The starting design is a nanobody that lies across a helical face of its target, a thiamine-binding protein domain-containing protein from Synergistales. The structures and outcomes that follow all come from a structural model, so they are plausible predictions that no experiment has checked.

Target sequence: MRPLEKTVSCELAFLPVGEGDYGAAVDEVLAMVKNSGLEYSVGPMSTFLRGGRSDVWRLLSEVDAAMADRCKFVMDIRFSNVCGCE

Starting nanobody: EVQLVESGGGLVQTGGSLRLSCTASGSLSYFPYMGWYRQVPGTQYELVAGITFSGTTTYEDSVKGRFTISRDNAKNTLYLQMNSLKPEDTGMYYCAGRRAGSDDLSWGQGTQVTVSS

Predicted structure:
Amino acid sequence: MRPLEKTVSCELAFLPVGEGDYGAAVDEVLAMVKNSGLEYSVGPMSTFLRGGRSDVWRLLSEVDAAMADRCKFVMDIRFSNVCGCE
Amino acid sequence: EVQLVESGGGLVQTGGSLRLSCTASGSLSYFPYMGWYRQVPGTQYELVAGITFSGTTTYEDSVKGRFTISRDNAKNTLYLQMNSLKPEDTGMYYCAGRRAGSDDLSWGQGTQVTVSS
Repeated sequence: MRPLEKTVSCELAFLPVGEGDYGAAVDEVLAMVKNSGLEYSVGPMSTFLRGGRSDVWRLLSEVDAAMADRCKFVMDIRFSNVCGCE
Repeated sequence: EVQLVESGGGLVQTGGSLRLSCTASGSLSYFPYMGWYRQVPGTQYELVAGITFSGTTTYEDSVKGRFTISRDNAKNTLYLQMNSLKPEDTGMYYCAGRRAGSDDLSWGQGTQVTVSS
């Protein structure tokens, strides 16, 4: 049966920019992904996410809010409701 | 407008414990990220501990193992359990949160923590 909320997918690349310890920042973001409850797969260029629409946007909001004072970054986001069909 | 109200500060001896609380109220109190900041007089604020809505935590190195941040999302309340307190922990402690898409932290008014030797 379908969940209460339709499943969506997202590719997230968190790209620290400028000077700093890129590894530490990426590790913090990965911890947030791992704690999100979403299905995820860490790839060499990006992380795939799949789950409820609100859960995916909550994770993206948490990454943005937590990292805003940690480093300069680009979040490259590809969001789709096509890959989450039943 | 959201309001953040801290409580639980006070005077405590070295080695003692305190628990700070911060309750968010107002028209929009969802914070994907919250934290405790402290200020040494005449200096900038520094992050003590932070936590996401989903529970991912970060700690300043000097407080790791002694302080524990937590949040109760149902009560819109942020906590800081401070154990093994040292005189160096003395300062004004502020609750702060960042709303989704906001450039700025929302700040409480602060609560004083004083650790005597």

Residues are numbered sequentially along each chain, with no antibody numbering scheme. In the binder's CDR1, Pro32 and Tyr33 rest on the target stretch from Ser61 to Ala66. CDR2 reaches target Ala31, Met32, Asn35, Arg58 and Glu62, while Arg98 of CDR3 meets Ala65, Ala68 and Asp69. Every mutation is in the binder, and each variant is built on and compared with the best design so far, the incumbent.

Is it worth making Thr58Glu and Arg98Tyr together? Thr58, in CDR2, only grazes target Glu28 and Arg70. Arg98 packs against Ala65 and Ala68, hydrogen-bonds to the Ala65 backbone and forms a salt bridge with Asp69. Probably not; binding is predicted to fall, and the variant has no reliable placement on the target. Tyrosine cannot supply the salt bridge, and glutamate could be repelled by Glu28, but the pair does not tell us which matters.

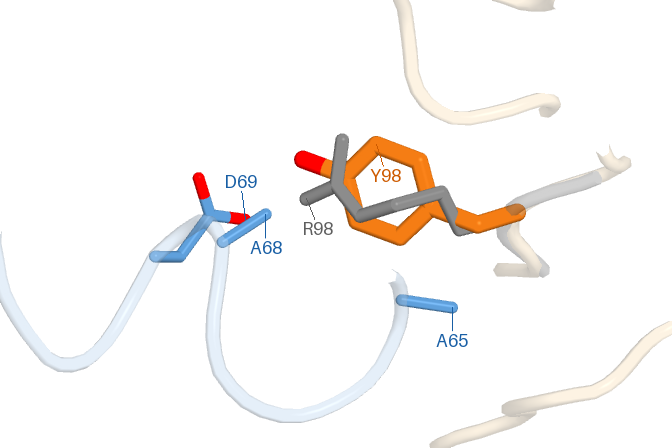
Arg98Tyr laid onto the earlier pose near target Ala65, Ala68 and Asp69, with the old side chain gray, the new one orange and the target's residues blue. These views use one predicted model apiece and draw its polar contacts as dashes; the text goes by what most predictions agree on, which may be fewer bonds.

What is the verdict on Tyr30Glu with Thr56Arg? Tyr30, in CDR1, brushes target Arg58, while Thr56, in CDR2, packs on Ala31 and Met32 and hydrogen-bonds to Asn35. Unfavorable, with weaker predicted binding and no dependable pose. A long, charged arginine may fit poorly where a compact threonine serves both nonpolar and polar neighbors, though Glu30 could also be responsible.

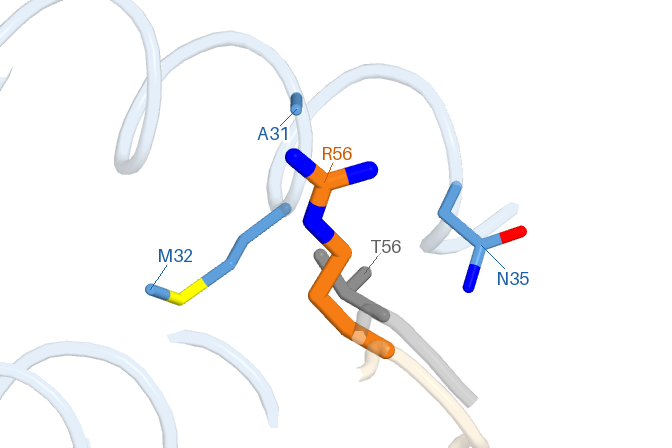
Thr56Arg beside target Ala31, Met32 and Asn35.

How would you characterize the outcome of Tyr33Phe, given that this CDR1 tyrosine lies on target Ala65 and Ala66? Predicted binding is essentially unchanged, and the incumbent stays. Phenylalanine covers the same alanines, which suggests that the ring does the work and the hydroxyl adds little.

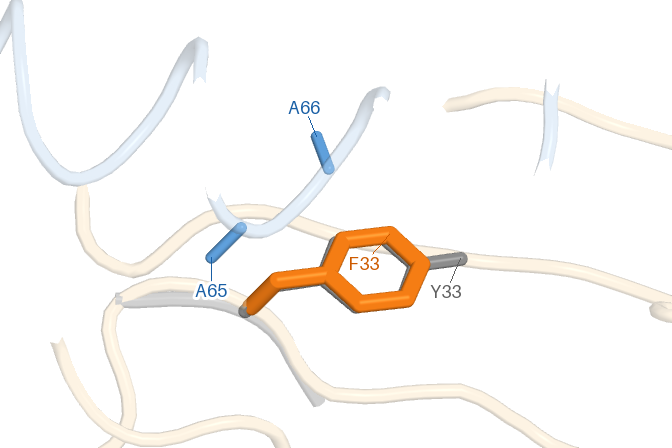
Tyr33Phe beside target Ala65 and Ala66.

Does Thr58Ile improve binding, or is it a liability? The threonine, you recall, sits at the fringe of target Glu28 and Arg70. It improves predicted binding, and this variant becomes the incumbent. Ile58 now packs against Glu28. Even charged residues have nonpolar carbons along their side chains, and the larger isoleucine probably reaches that surface better than threonine does.

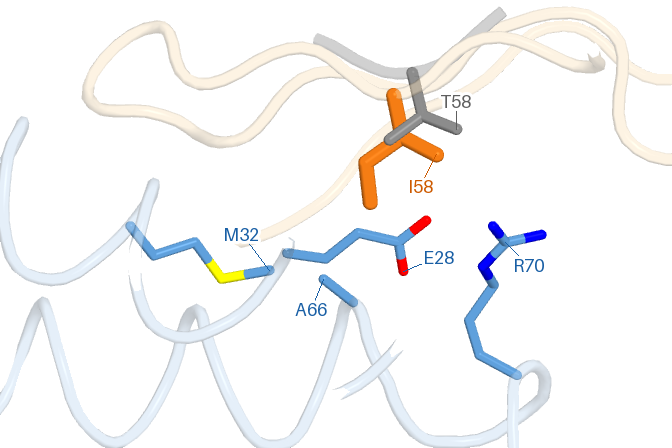
Thr58Ile among target Glu28, Met32, Ala66 and Arg70.

Does Phe53Pro make the binder less effective? In the incumbent, this CDR2 phenylalanine leans on target Arg58, and its backbone hydrogen-bonds to Glu62. Yes, far less effective by prediction, and the model cannot place the variant with confidence. Proline has no amide hydrogen to donate and restricts the backbone's angles, so it may distort the loop that faces Glu62.

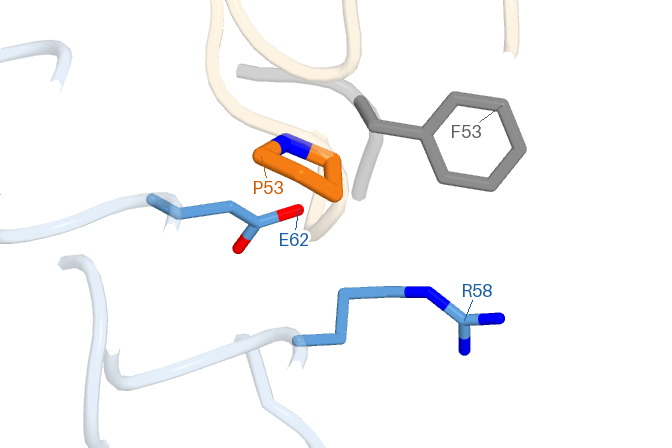
Phe53Pro laid onto the earlier pose near target Arg58 and Glu62.

Would Thr52Ser be worth making next door, where the threonine nestles against target Met32 and Glu62? Probably not; a large fall in binding is predicted, and no convincing pose emerges. Serine keeps the hydroxyl and gives up only a methyl group. That methyl may fill space against Met32, or the branched side chain may steady the loop.

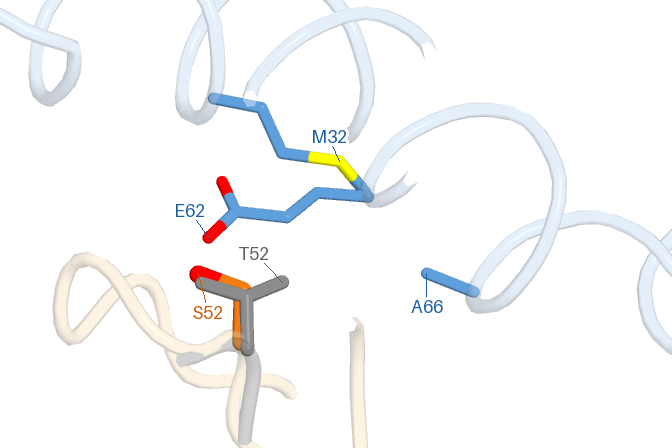
Thr52Ser laid onto the earlier pose near target Met32, Glu62 and Ala66.

What is the verdict on Phe53Leu, which replaces the ring on target Arg58 at the position whose backbone bonds to Glu62? Neutral, with computed binding about the same, so the incumbent stands. Leu53 merely skims Glu62, and neither earlier contact persists. Both appear dispensable, which suggests that proline's problem is its effect on loop shape more than a missing hydrogen bond.

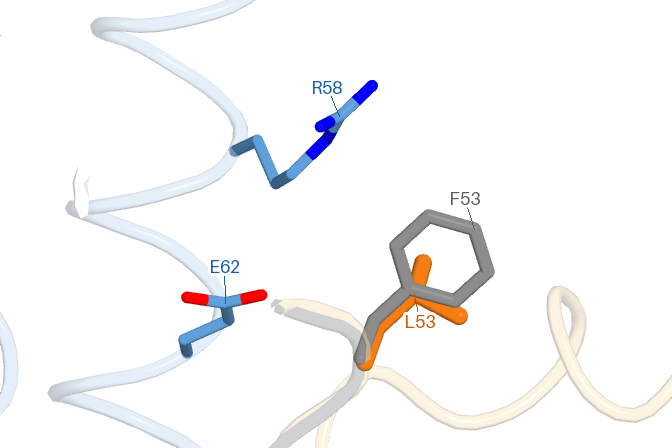
Phe53Leu beside target Arg58 and Glu62.

How would you characterize Pro32Ala combined with Tyr33Phe? Pro32 presses on target Ser61, Glu62 and Ala65, and Tyr33 on Ala65 and Ala66. Predicted binding improves, and both mutations pass into the new incumbent. Ala32 touches the proline's former partners only lightly, Phe33 keeps its packing, and the binder's framework Tyr37 gains a hydrogen bond to target Asp69. A less constrained CDR1 may let the binder settle differently. Tyr33Phe alone was neutral in an earlier background, but Pro32Ala has no test of its own, so the credit stays with the pair.

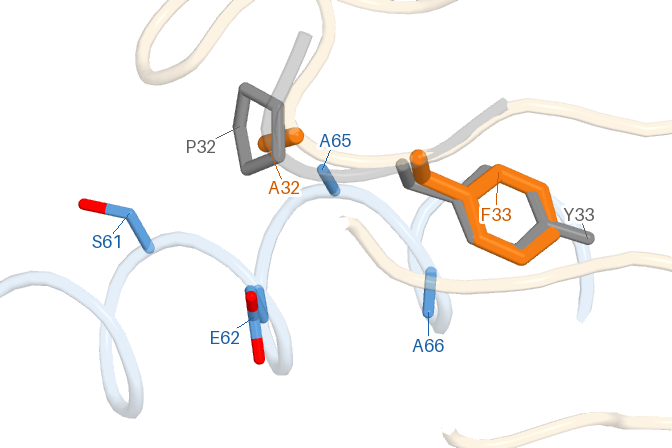
Pro32Ala and Tyr33Phe beside target Ser61, Glu62, Ala65 and Ala66.

Do Phe53Leu and Ser54Asp together help, or are they a liability? Phe53 rests on target Arg58, and Ser54 hydrogen-bonds to Glu62 through both backbone and side chain. They are a serious predicted liability, leaving no trustworthy pose. Since Leu53 was tolerated earlier, suspicion falls on Asp54, which would replace a hydrogen-bond donor with a negative charge beside a glutamate. That is an inference, as the aspartate is not tested alone.

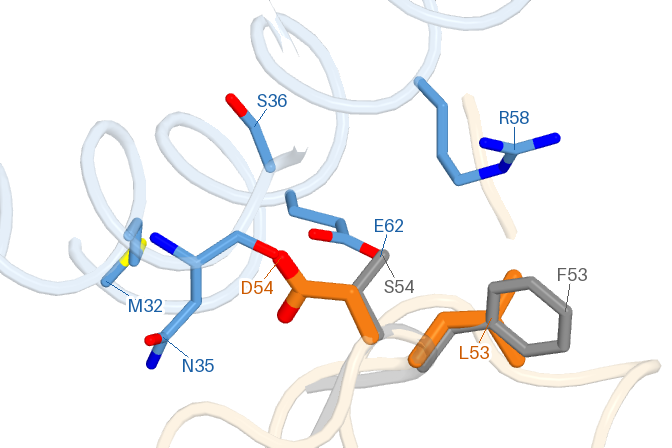
Ser54Asp and Phe53Leu laid onto the earlier pose near target Met32, Asn35, Ser36, Arg58 and Glu62.

Does Phe33Thr, at the ring covering target Ala65 and Ala66, make the binder less effective? Yes, much less effective in the model, which finds no secure placement. Alanines leave a low, nonpolar patch on a helix. Tyrosine and phenylalanine can both cover it, whereas threonine is probably too short and too polar.

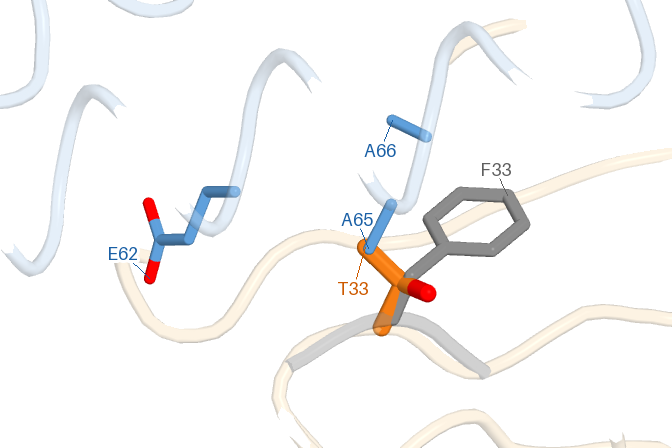
Phe33Thr laid onto the earlier pose near target Glu62, Ala65 and Ala66.

Is Leu105Lys worth making in CDR3, where the leucine scarcely reaches target Asp69? Probably, yes. A gain in binding is predicted, and the variant takes over as incumbent. Lys105 forms a salt bridge with Asp69, while the binder's Arg98 loses its hydrogen bond to the backbone of target Ala65. Giving the acid a charged partner in place of a nonpolar neighbor seems to outweigh that loss.

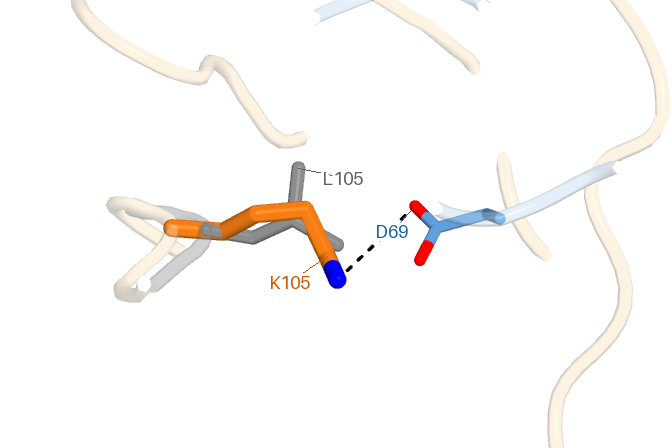
Leu105Lys beside target Asp69.

What is the verdict on Thr52Asn, at the threonine tucked against target Met32 and Glu62? Strongly unfavorable, with much weaker predicted binding. Asn52 packs on Glu62 and hydrogen-bonds to it, but the Met32 contact goes, as do the bonds from binder Ser54 to Glu62. A new salt bridge from binder Glu60 to target Arg70 does not compensate. Serine and asparagine both lack threonine's methyl-bearing branch, so that shape is likely what this spot needs.

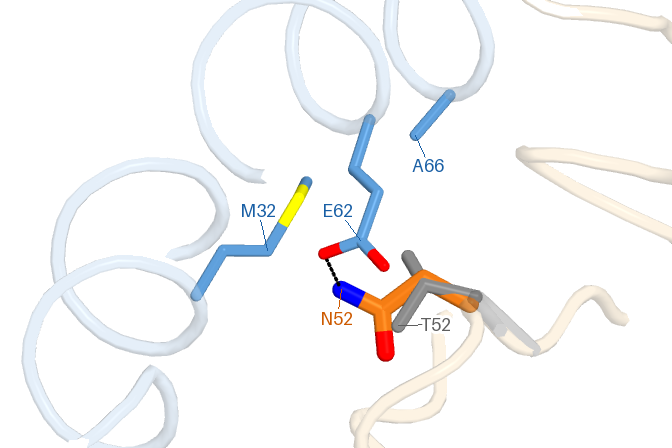
Thr52Asn among target Met32, Glu62 and Ala66.

How would you characterize Tyr59Val, at a CDR2 residue in glancing contact with target Glu28 and Arg70? Predicted binding is about unchanged, and the incumbent remains. Val59 makes no lasting contact with the target, and although binder Glu60 pairs with target Arg70, no net gain follows. The tyrosine apparently contributes little.

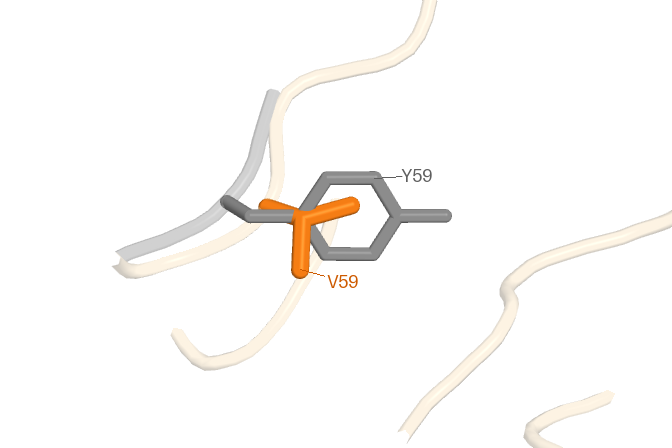
Tyr59Val, with no target residue close enough to be drawn.

Does Tyr59Gln, a polar replacement for that same light touch on Glu28 and Arg70, help or hurt? Neither; it is predicted to be neutral and is not kept. Glutamine also has no steady hold on the target. When aromatic, aliphatic and polar side chains fare alike, the position is probably peripheral.

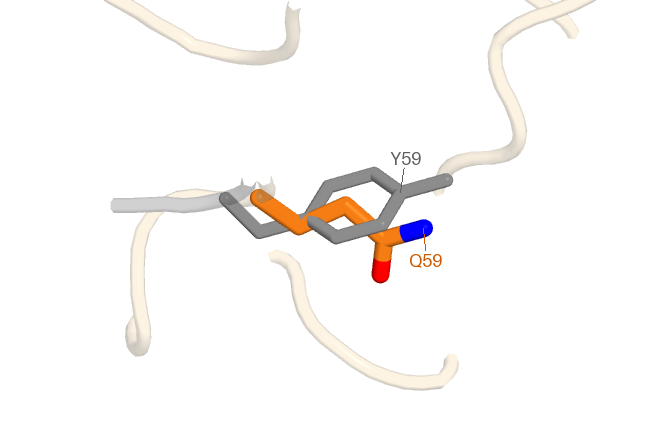
Tyr59Gln, with no target residue near enough to appear.

Does Ile58Met make the binder less effective, given that the isoleucine now packs on target Glu28 and Arg70? No; it is predicted to be about equally effective, and isoleucine stays. Met58 keeps Glu28 and trades Arg70 for Ala66. The site seems to welcome nonpolar bulk beyond threonine's without demanding one exact shape.

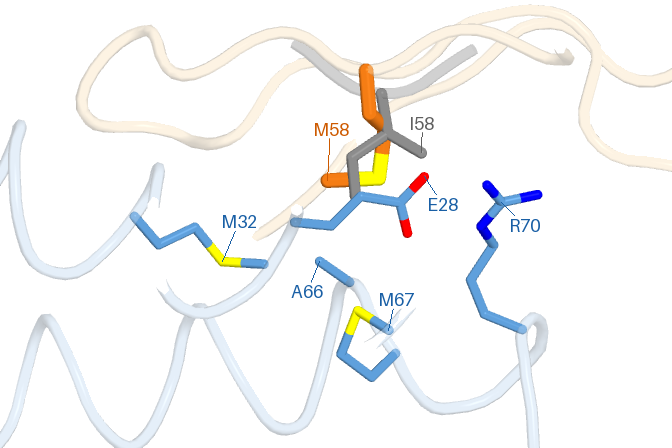
Ile58Met among target Glu28, Met32, Ala66, Met67 and Arg70.

Is Ser54Arg worth making, where the serine's hydroxyl and backbone bond to target Glu62? Probably not; binding is predicted to drop. Arg54 keeps the backbone bond, hydrogen-bonds to the backbone of target Ser36, forms a salt bridge with Asp55, and packs on Ser36, Arg58 and Glu62. Binder Phe53 also comes to rest on Glu62. But the side-chain bond to Glu62 is gone, and the new positive charge lies near target Arg58. Those costs may outweigh all the added contacts.

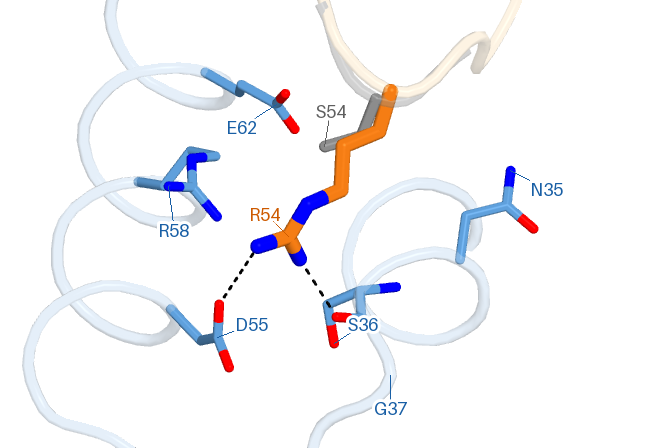
Ser54Arg among target Asn35, Ser36, Gly37, Asp55, Arg58 and Glu62.

What is the verdict on Phe53Gly, which removes the side chain lying on target Arg58 altogether? Neutral. Computed binding hardly moves, and the incumbent is retained. Gly53 makes a backbone hydrogen bond to Glu62, and binder Ala32 packs on that glutamate too. With phenylalanine, leucine and glycine all accepted but proline not, backbone conformation probably matters more here than the side chain.

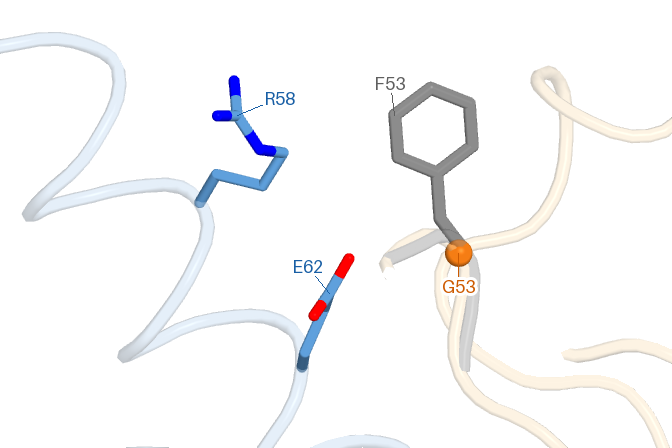
Phe53Gly beside target Arg58 and Glu62.

How would you characterize Arg98Pro, where the arginine packs on target Ala65 and Ala68 and pairs with Asp69? Predicted binding is severely impaired. Pro98 makes only faint contact with Ala65, and new packing of binder Ala32 on target Ser61 and Glu62 does not make up the difference. Losing the arginine's reach and charge is a likely cause, and proline may also bend CDR3.

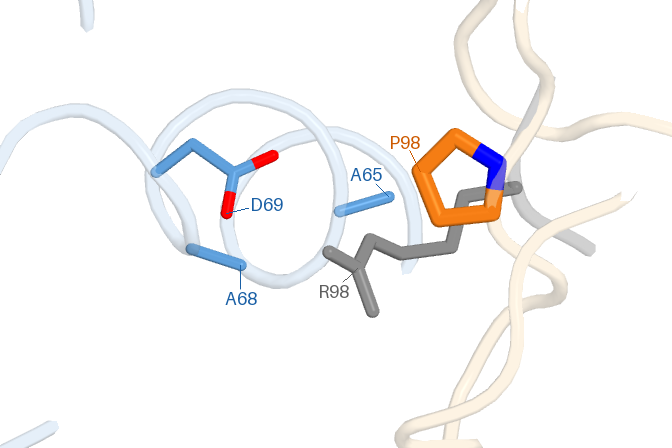
Arg98Pro beside target Ala65, Ala68 and Asp69.

Does Arg98Tyr on its own improve binding, or is it a liability? It replaces the same packing on Ala65 and Ala68 and the salt bridge to Asp69, this time with Lys105 present. It is a major predicted liability, with no reliable pose. Tyrosine offers bulk without proline's backbone restriction, so the shared loss points to the arginine's long, positive side chain. The binder's Lys105 evidently cannot stand in for it.

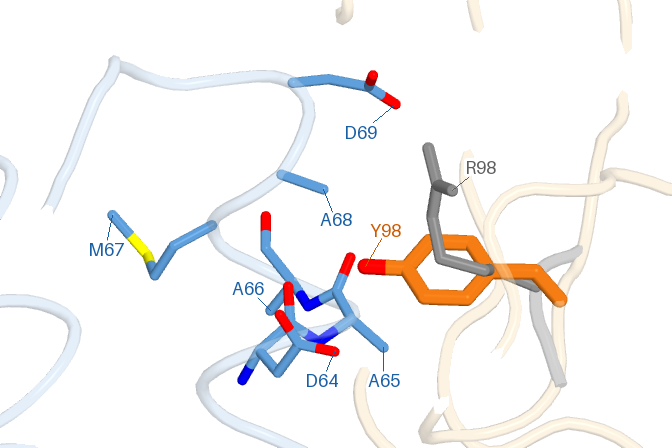
Arg98Tyr laid onto the earlier pose near target Asp64, Ala65, Ala66, Met67, Ala68 and Asp69.

The best design overall therefore carries Pro32Ala, Tyr33Phe, Thr58Ile and Leu105Lys. It is predicted to bind far better than the start, though the modelled interface is only moderately confident.

Final nanobody: EVQLVESGGGLVQTGGSLRLSCTASGSLSYFAFMGWYRQVPGTQYELVAGITFSGTTIYEDSVKGRFTISRDNAKNTLYLQMNSLKPEDTGMYYCAGRRAGSDDKSWGQGTQVTVSS

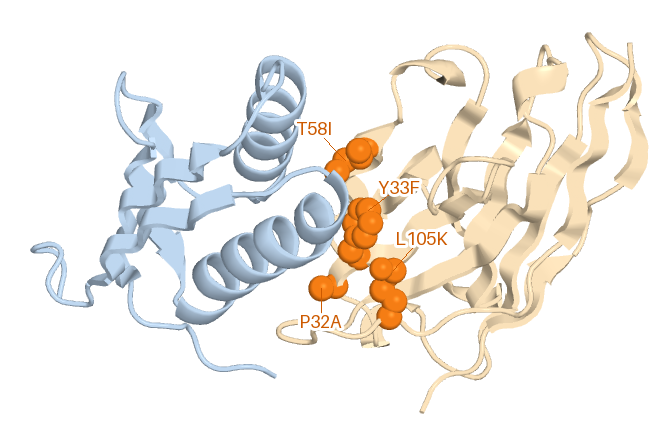
The whole final complex, with the target pale blue, the binder pale orange and the side chains that differ from the start as orange spheres.

So what does this target want from a binder? The predictions favor an aromatic ring at binder position 33 over target Ala65 and Ala66, and positive charge around target Asp69, with arginine at 98 and lysine at 105. In the framework, binder Tyr37 also hydrogen-bonds to Asp69, and Leu47 packs on target Arg70. Alanine at 32 is favored in company with Phe33. In CDR2, the predictions favor threonine at 52 against target Met32 and Glu62, a small serine at 54 donating hydrogen bonds to Glu62, and isoleucine or methionine at 58 against Glu28. Binder Thr56 suits target Ala31, Met32 and Asn35, although it was changed only as part of a pair.

Binder positions 53 and 59 leave room for choice. The predictions disfavor proline at 53, proline or tyrosine at 98, threonine in place of the ring at 33, serine or asparagine at 52, and arginine or, less certainly, aspartate at 54. Above all, they favor preserving the fit around target Met32, Glu62, Ala65 and Asp69 over adding contacts at its expense.